Designing a minibinder against group V phospholipase A2

The target is group V phospholipase A2 from Boreoeutheria.

Target sequence: MKGLLPLAWFLACSVPAVQGGLLDLKSMIEKVTGKNALTNYGFYGCYCGWGGRGTPKDGTDWCCWAHDHCYGRLEEKGCNIRTQSYKYRFAWGVVTCEPGPFCHVNLCACDRKLVYCLKRNLRSYNPQYQYFPNILCS

Starting binder sequence: QDDDEEEREEAFSLLKELYFFVKEELQRERRNGNDEEAIEELAEAFFEVMMEFDALLDDGDGDGDGSSSFLQ

All structures and binding outcomes here are computational predictions, and none comes from an assay.

The first trial makes the binder substitutions Leu26Tyr + Gln27Arg, and predicted binding is far weaker than for the starting design, which remains the reference. Leu26 lies against target Phe43 and Tyr131, and Gln27 against target Tyr131 and Pro133. The variant cannot be placed reliably, perhaps because larger side chains crowd this patch.

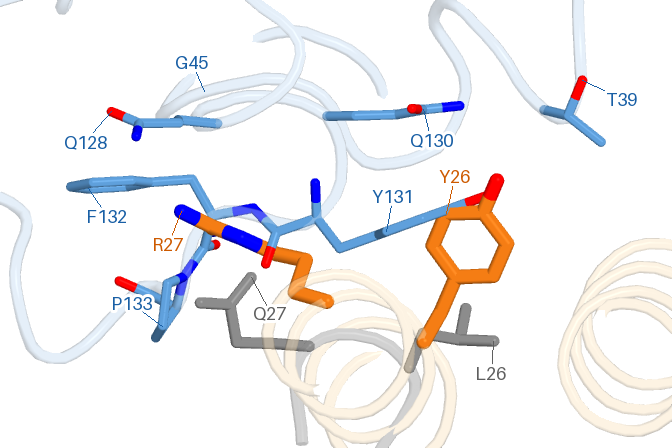
Leu26Tyr + Gln27Arg (old side chains gray, new orange) on the earlier pose, near target Tyr131 and Pro133 (blue). Dashes in these pictures mark polar contacts in a single prediction; some don't hold up in repeat predictions, and the text doesn't count them.

After Tyr19Asp + Ile39Phe + Ser67Lys, the binder is predicted to bind more loosely. Tyr19, in the first helix, touches target Phe43, Gly49 and Trp50 and hydrogen-bonds to the backbone of target Gly42 and Trp50. In a shifted pose, Asp19 bonds to the backbone of target Asn134 instead. Phe39 loses isoleucine's contact with target Tyr131, and Lys67 finds no steady partner.

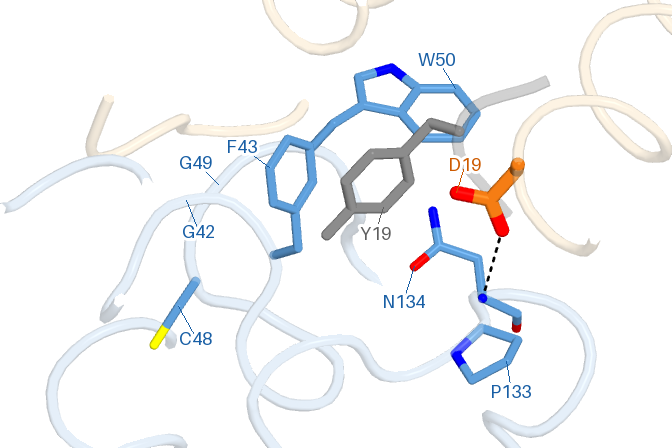
Tyr19Asp with target Gly42, Phe43, Trp50 and Asn134.

In predicted binding, Glu52Asp + Asp63Glu leaves the binder about on par with the reference, and is not kept. Both substitutions preserve charge, and neither position steadily touches the target before or after.

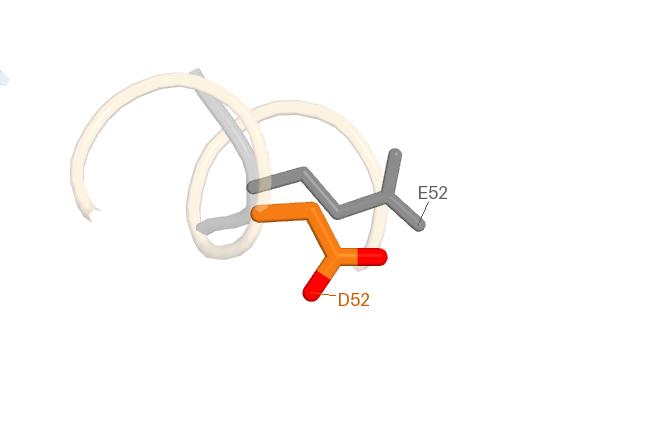
Glu52Asp, with the old binder overlaid on the new pose and no target residue close enough to draw.

When Met51Leu + Leu57Tyr + Leu71Met is modeled, the complex is stabilized, and this becomes the reference. Met51, in the second helix, only grazes the target, whereas Leu51 settles against target Val18 and Leu23, a suitably nonpolar surface. As the pose shifts, position 71 in the binder's tail trades contact with target His67 for a backbone hydrogen bond to target Gly49. Tyr57 has no steady partner. The gain cannot be assigned to one substitution.

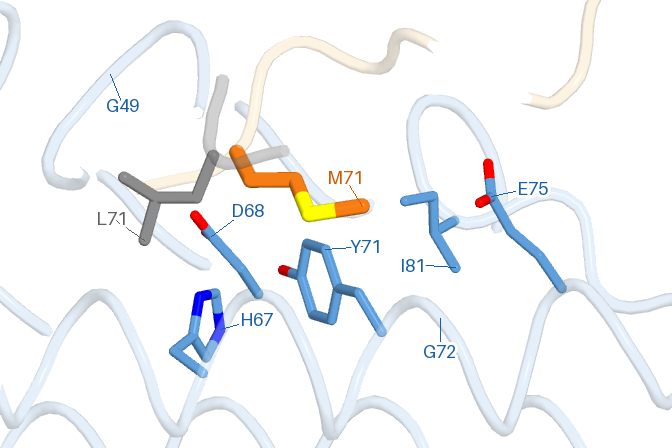
Leu71Met with target Gly49, His67 and Tyr71.

The modeled interface after Tyr19Leu + Ala43Leu is much less stable, and no reliable pose emerges. Leucine cannot make the side-chain hydrogen bonds of Tyr19. Binder Ala43 sits close to target Leu38, Thr39 and Phe43, where added bulk may not fit.

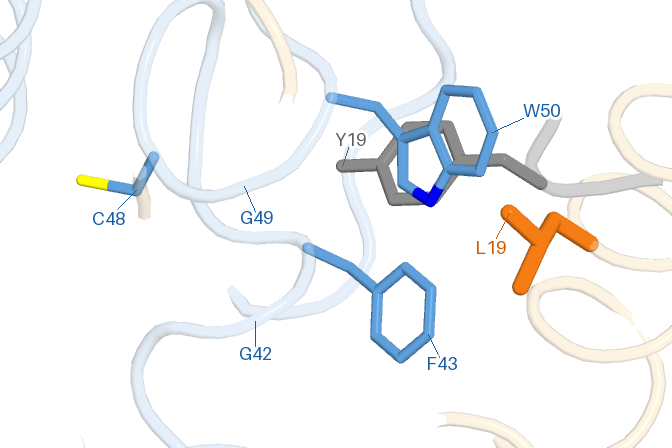
Tyr19Leu with target Gly42, Phe43 and Trp50.

With Leu26Val + Phe47His + Met71Asn, affinity is expected to fall sharply. The binder's placement becomes uncertain. Phe47 normally rests on target Leu22, Leu23, Lys26 and Leu38, a largely greasy patch that may suit polar histidine poorly. Valine also shortens the reach toward target Phe43 and Tyr131.

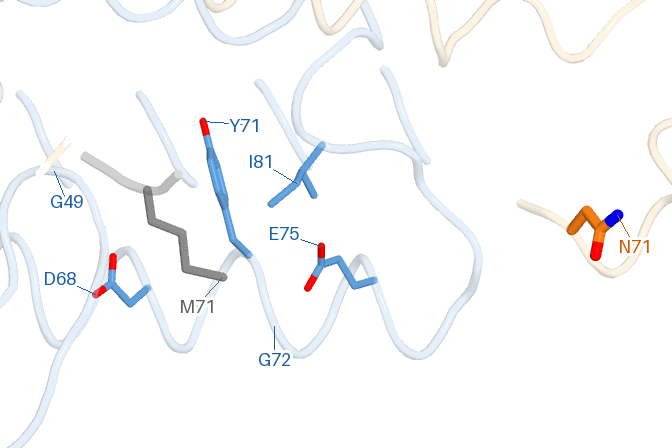
Met71Asn on the earlier pose, near target Gly49, Asp68 and Tyr71.

Predicted binding for Lys16Val + Phe70Met + Met71His is far weaker than for the reference. Binder Lys16 and Phe70 both lean on target Trp50, and Met71 bonds to target Gly49 through its backbone. The substitutions may together loosen the hold on this target loop, though there is no dependable pose to show it.

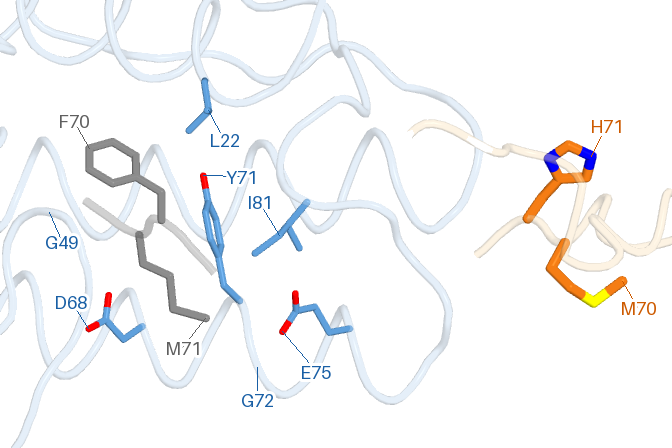
Phe70Met + Met71His on the earlier pose, near target Leu22, Gly49 and Tyr71.

After Tyr19Met + Met50Leu + Met71Ser, the binder is expected to bind far more loosely, with no convincing pose. Methionine has neither the ring nor the hydroxyl of Tyr19, a plausible cause. However, binder Met50 also touches target Trp50, and serine removes most of the Met71 side chain.

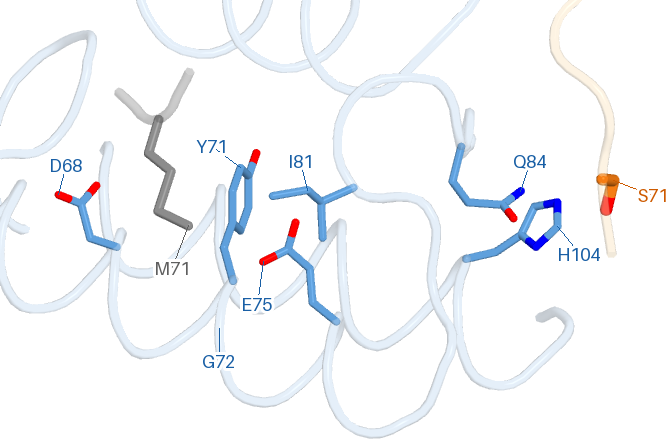
Met71Ser on the earlier pose, near target Asp68, Tyr71 and Glu75.

In computed binding, Lys23Leu + Phe47Met + Ala55Leu makes the binder much inferior to the reference, and its position is unresolved. Binder Lys23 hydrogen-bonds to the backbone of target Phe43, Gly45 and Phe132, and to target Asn134. Leucine has no amino group to do this. The ring of Phe47 also goes, while Leu55 adds bulk near target Val18.

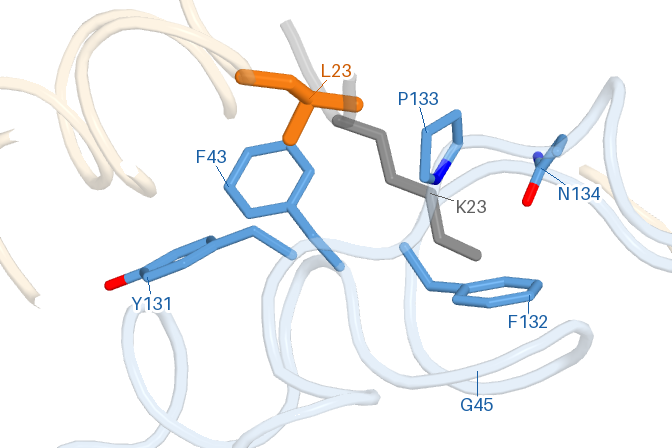
Lys23Leu with target Phe43, Gly45, Phe132 and Asn134.

When Phe47Val + Met50Glu is modeled, the complex is strongly destabilized. Val47 keeps target Leu38 but loses target Leu22, Leu23 and Lys26, and Glu50 loses methionine's contact with target Trp50. A shorter side chain and a charged one apparently leave this nonpolar surface poorly covered.

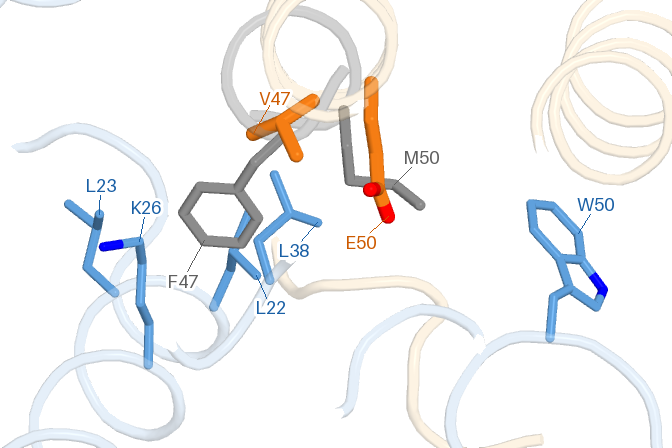
Phe47Val + Met50Glu with target Leu22, Leu23, Leu38 and Trp50.

The interface after Phe20Leu + Asp54Asn is predicted to be more stable, and this variant becomes the reference. Leu20 touches target Asn134 as phenylalanine did. Asn54 stays against target Arg82 but gives up aspartate's salt bridge to it and the contact with target Thr83. These contacts do not explain the gain.

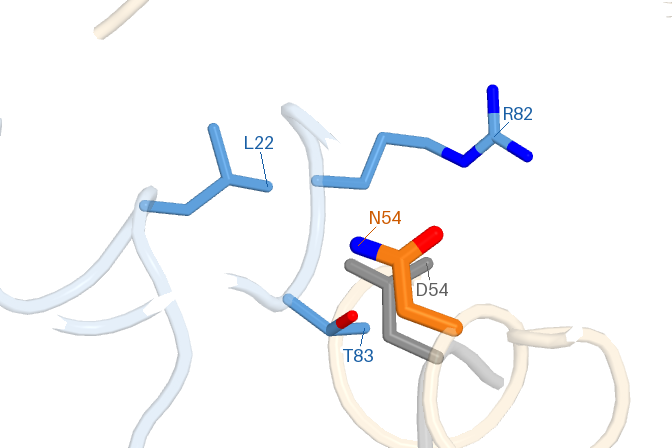
Asp54Asn with target Leu22, Arg82 and Thr83.

With Phe12Tyr + Phe47Lys, predicted affinity drops steeply, and no trustworthy pose is found. Binder Phe12, which touches target Trp50, gains only a hydroxyl. Lys47 seems the likelier problem, since it would put a positive charge beside target Leu23, Leu38 and the similarly charged Lys26.

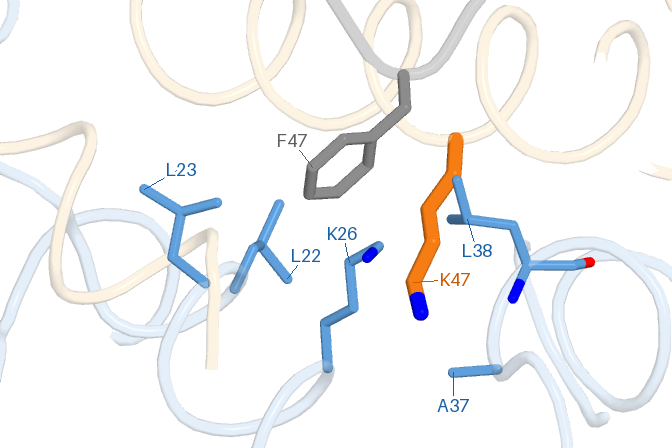
Phe47Lys on the earlier pose, near target Leu23, Lys26 and Leu38.

Predicted binding for Leu15Phe + Gln27Glu + Leu51Gly is far below that of the reference, with placement uncertain. Phe15 adds bulk where leucine meets target Trp50, and Glu27 brings charge to target Tyr131 and Pro133. Glycine removes the side chain that meets target Leu23 and may weaken the binder's helix.

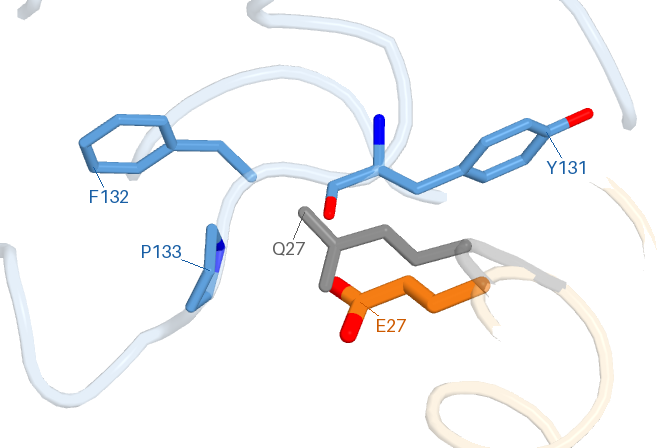
Gln27Glu on the earlier pose, near target Tyr131 and Pro133.

After Lys23Arg + Glu40Ser + Asp58Asn, the binder is predicted to bind much more loosely. Arg23 keeps lysine's hydrogen bonds to the target backbone but loses the bond to target Asn134 and the packing on target Tyr131 and Phe132, so charge alone may not suffice here. Ser40 and Asn58 also weaken contact with target Thr39 and Thr83, respectively.

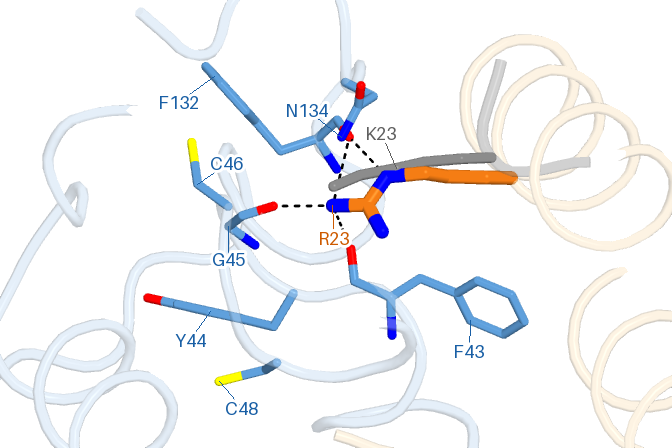
Lys23Arg with target Phe43, Gly45, Phe132 and Asn134.

Tyr19Ser + Glu48Lys + Asp58Pro leaves the binder far behind the reference in predicted binding. Ser19 still touches target Trp50 but loses tyrosine's hydrogen bonds and other contacts, probably because it is too short. Lys48 newly reaches target Ala12 and the Pro58 backbone bonds to target Asn80, apparently without compensating.

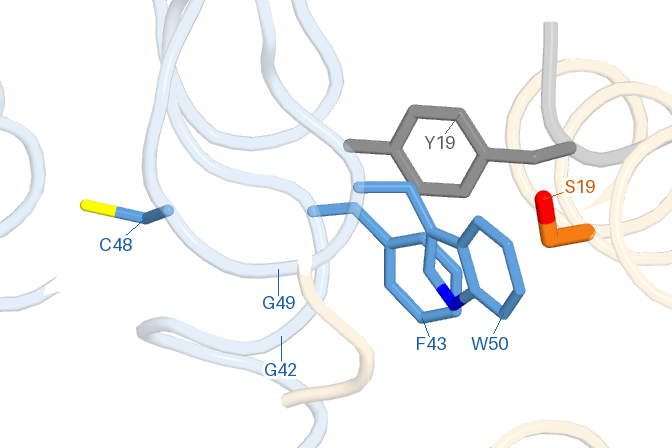
Tyr19Ser with target Gly42, Phe43 and Trp50.

When Phe70Ala + Gln72His is modeled, the stability of the complex is about unchanged, and the reference stays. Ala70 gives up phenylalanine's packing on target Leu22, Gly49 and Trp50. His72 keeps contact with target Leu25 and adds a backbone hydrogen bond to target Gly49. The tail may be able to trade one contact for another.

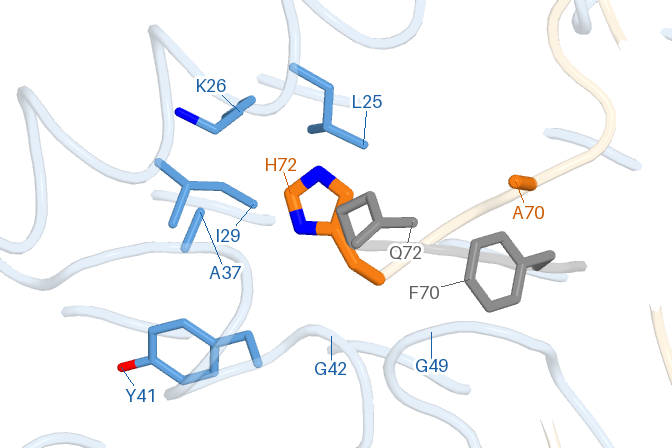
Phe70Ala + Gln72His with target Leu25, Gly42 and Gly49.

The modeled interface after Phe12Tyr + Ile39Lys + Met50Tyr is more stable, making this the reference. Binder Met50 rests on target Leu22, while Tyr50 also meets target Trp50 and hydrogen-bonds to target Arg82. A ring with a polar tip suits this mixed site and may explain the gain, though it is not tested alone. Tyr12 only brushes target Trp50 and Arg82, and Lys39 stays peripheral. Tolerance of Tyr12 here supports suspecting Lys47 in the earlier pair.

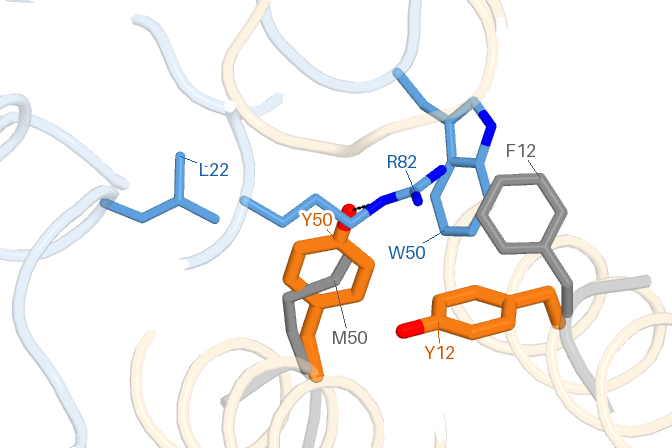
Phe12Tyr + Met50Tyr with target Leu22, Trp50 and Arg82.

With Arg30Leu + Asp65Ala + Ser68Tyr, affinity is expected to decrease greatly, and the pose becomes unreliable. Leucine cannot reproduce the hydrogen bonds from binder Arg30 to target Gln130 and the backbone of target Pro127. Ala65 removes a possible repulsion with target Glu75, but Tyr68 may crowd target Trp50 and Arg82.

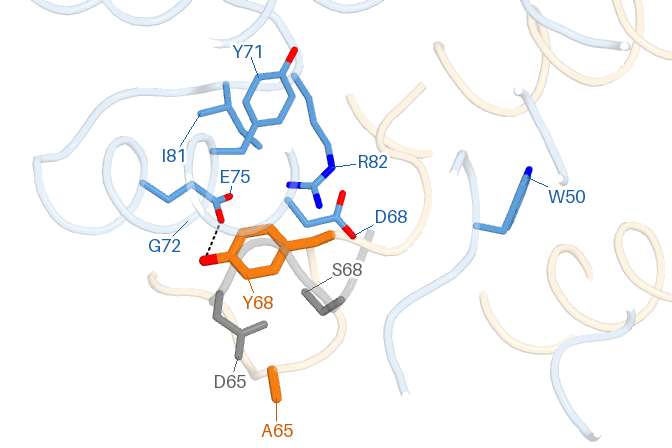
Asp65Ala + Ser68Tyr on the earlier pose, near target Trp50, Glu75 and Arg82.

The best design carries Phe12Tyr + Phe20Leu + Ile39Lys + Met50Tyr + Met51Leu + Asp54Asn + Leu57Tyr + Leu71Met. It is predicted to bind far better than the starting design, with a confidently modeled interface.

Final binder sequence: QDDDEEEREEAYSLLKELYLFVKEELQRERRNGNDEEAKEELAEAFFEVYLEFNALYDDGDGDGDGSSSFMQ

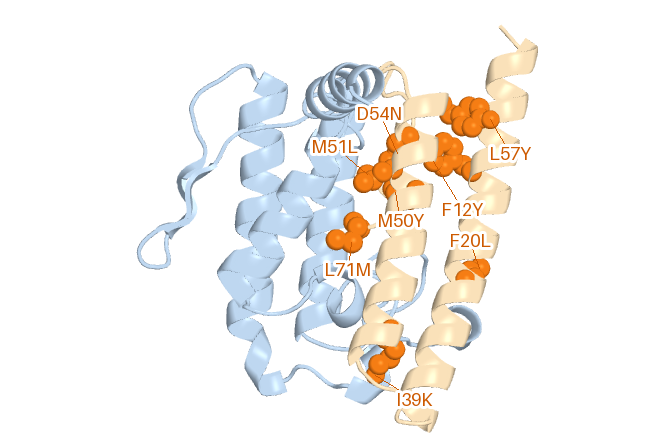
The whole final complex, with the target pale blue, the binder pale orange and side chains that differ from the start as orange spheres.

Because substitutions come in groups, the preferences of individual positions are inferences. On the binder's first helix, the predictions favor Tyr19 and Lys23, which combine packing around target Phe43 with hydrogen bonds to the target's loop backbone. Binder Leu15 and Lys16 flank target Trp50, while binder Leu26, Gln27 and Arg30 cover target Tyr131.

On the second helix, they favor a large nonpolar ring at Phe47 and an aliphatic side chain at Leu51 against the target's leucines, a small Ala43, and Tyr50 reaching target Leu22, Trp50 and Arg82. In the tail, binder Met71 meets target Leu25 and Leu38 and bonds to the backbone of target Gly49, and every variant with a polar residue there is predicted to fare far worse. Binder positions 52, 63, 70 and 72 look more forgiving. The predictions argue against replacing Tyr19, Lys23 or Phe47, even with related residues, and against putting charge on the target's nonpolar patch.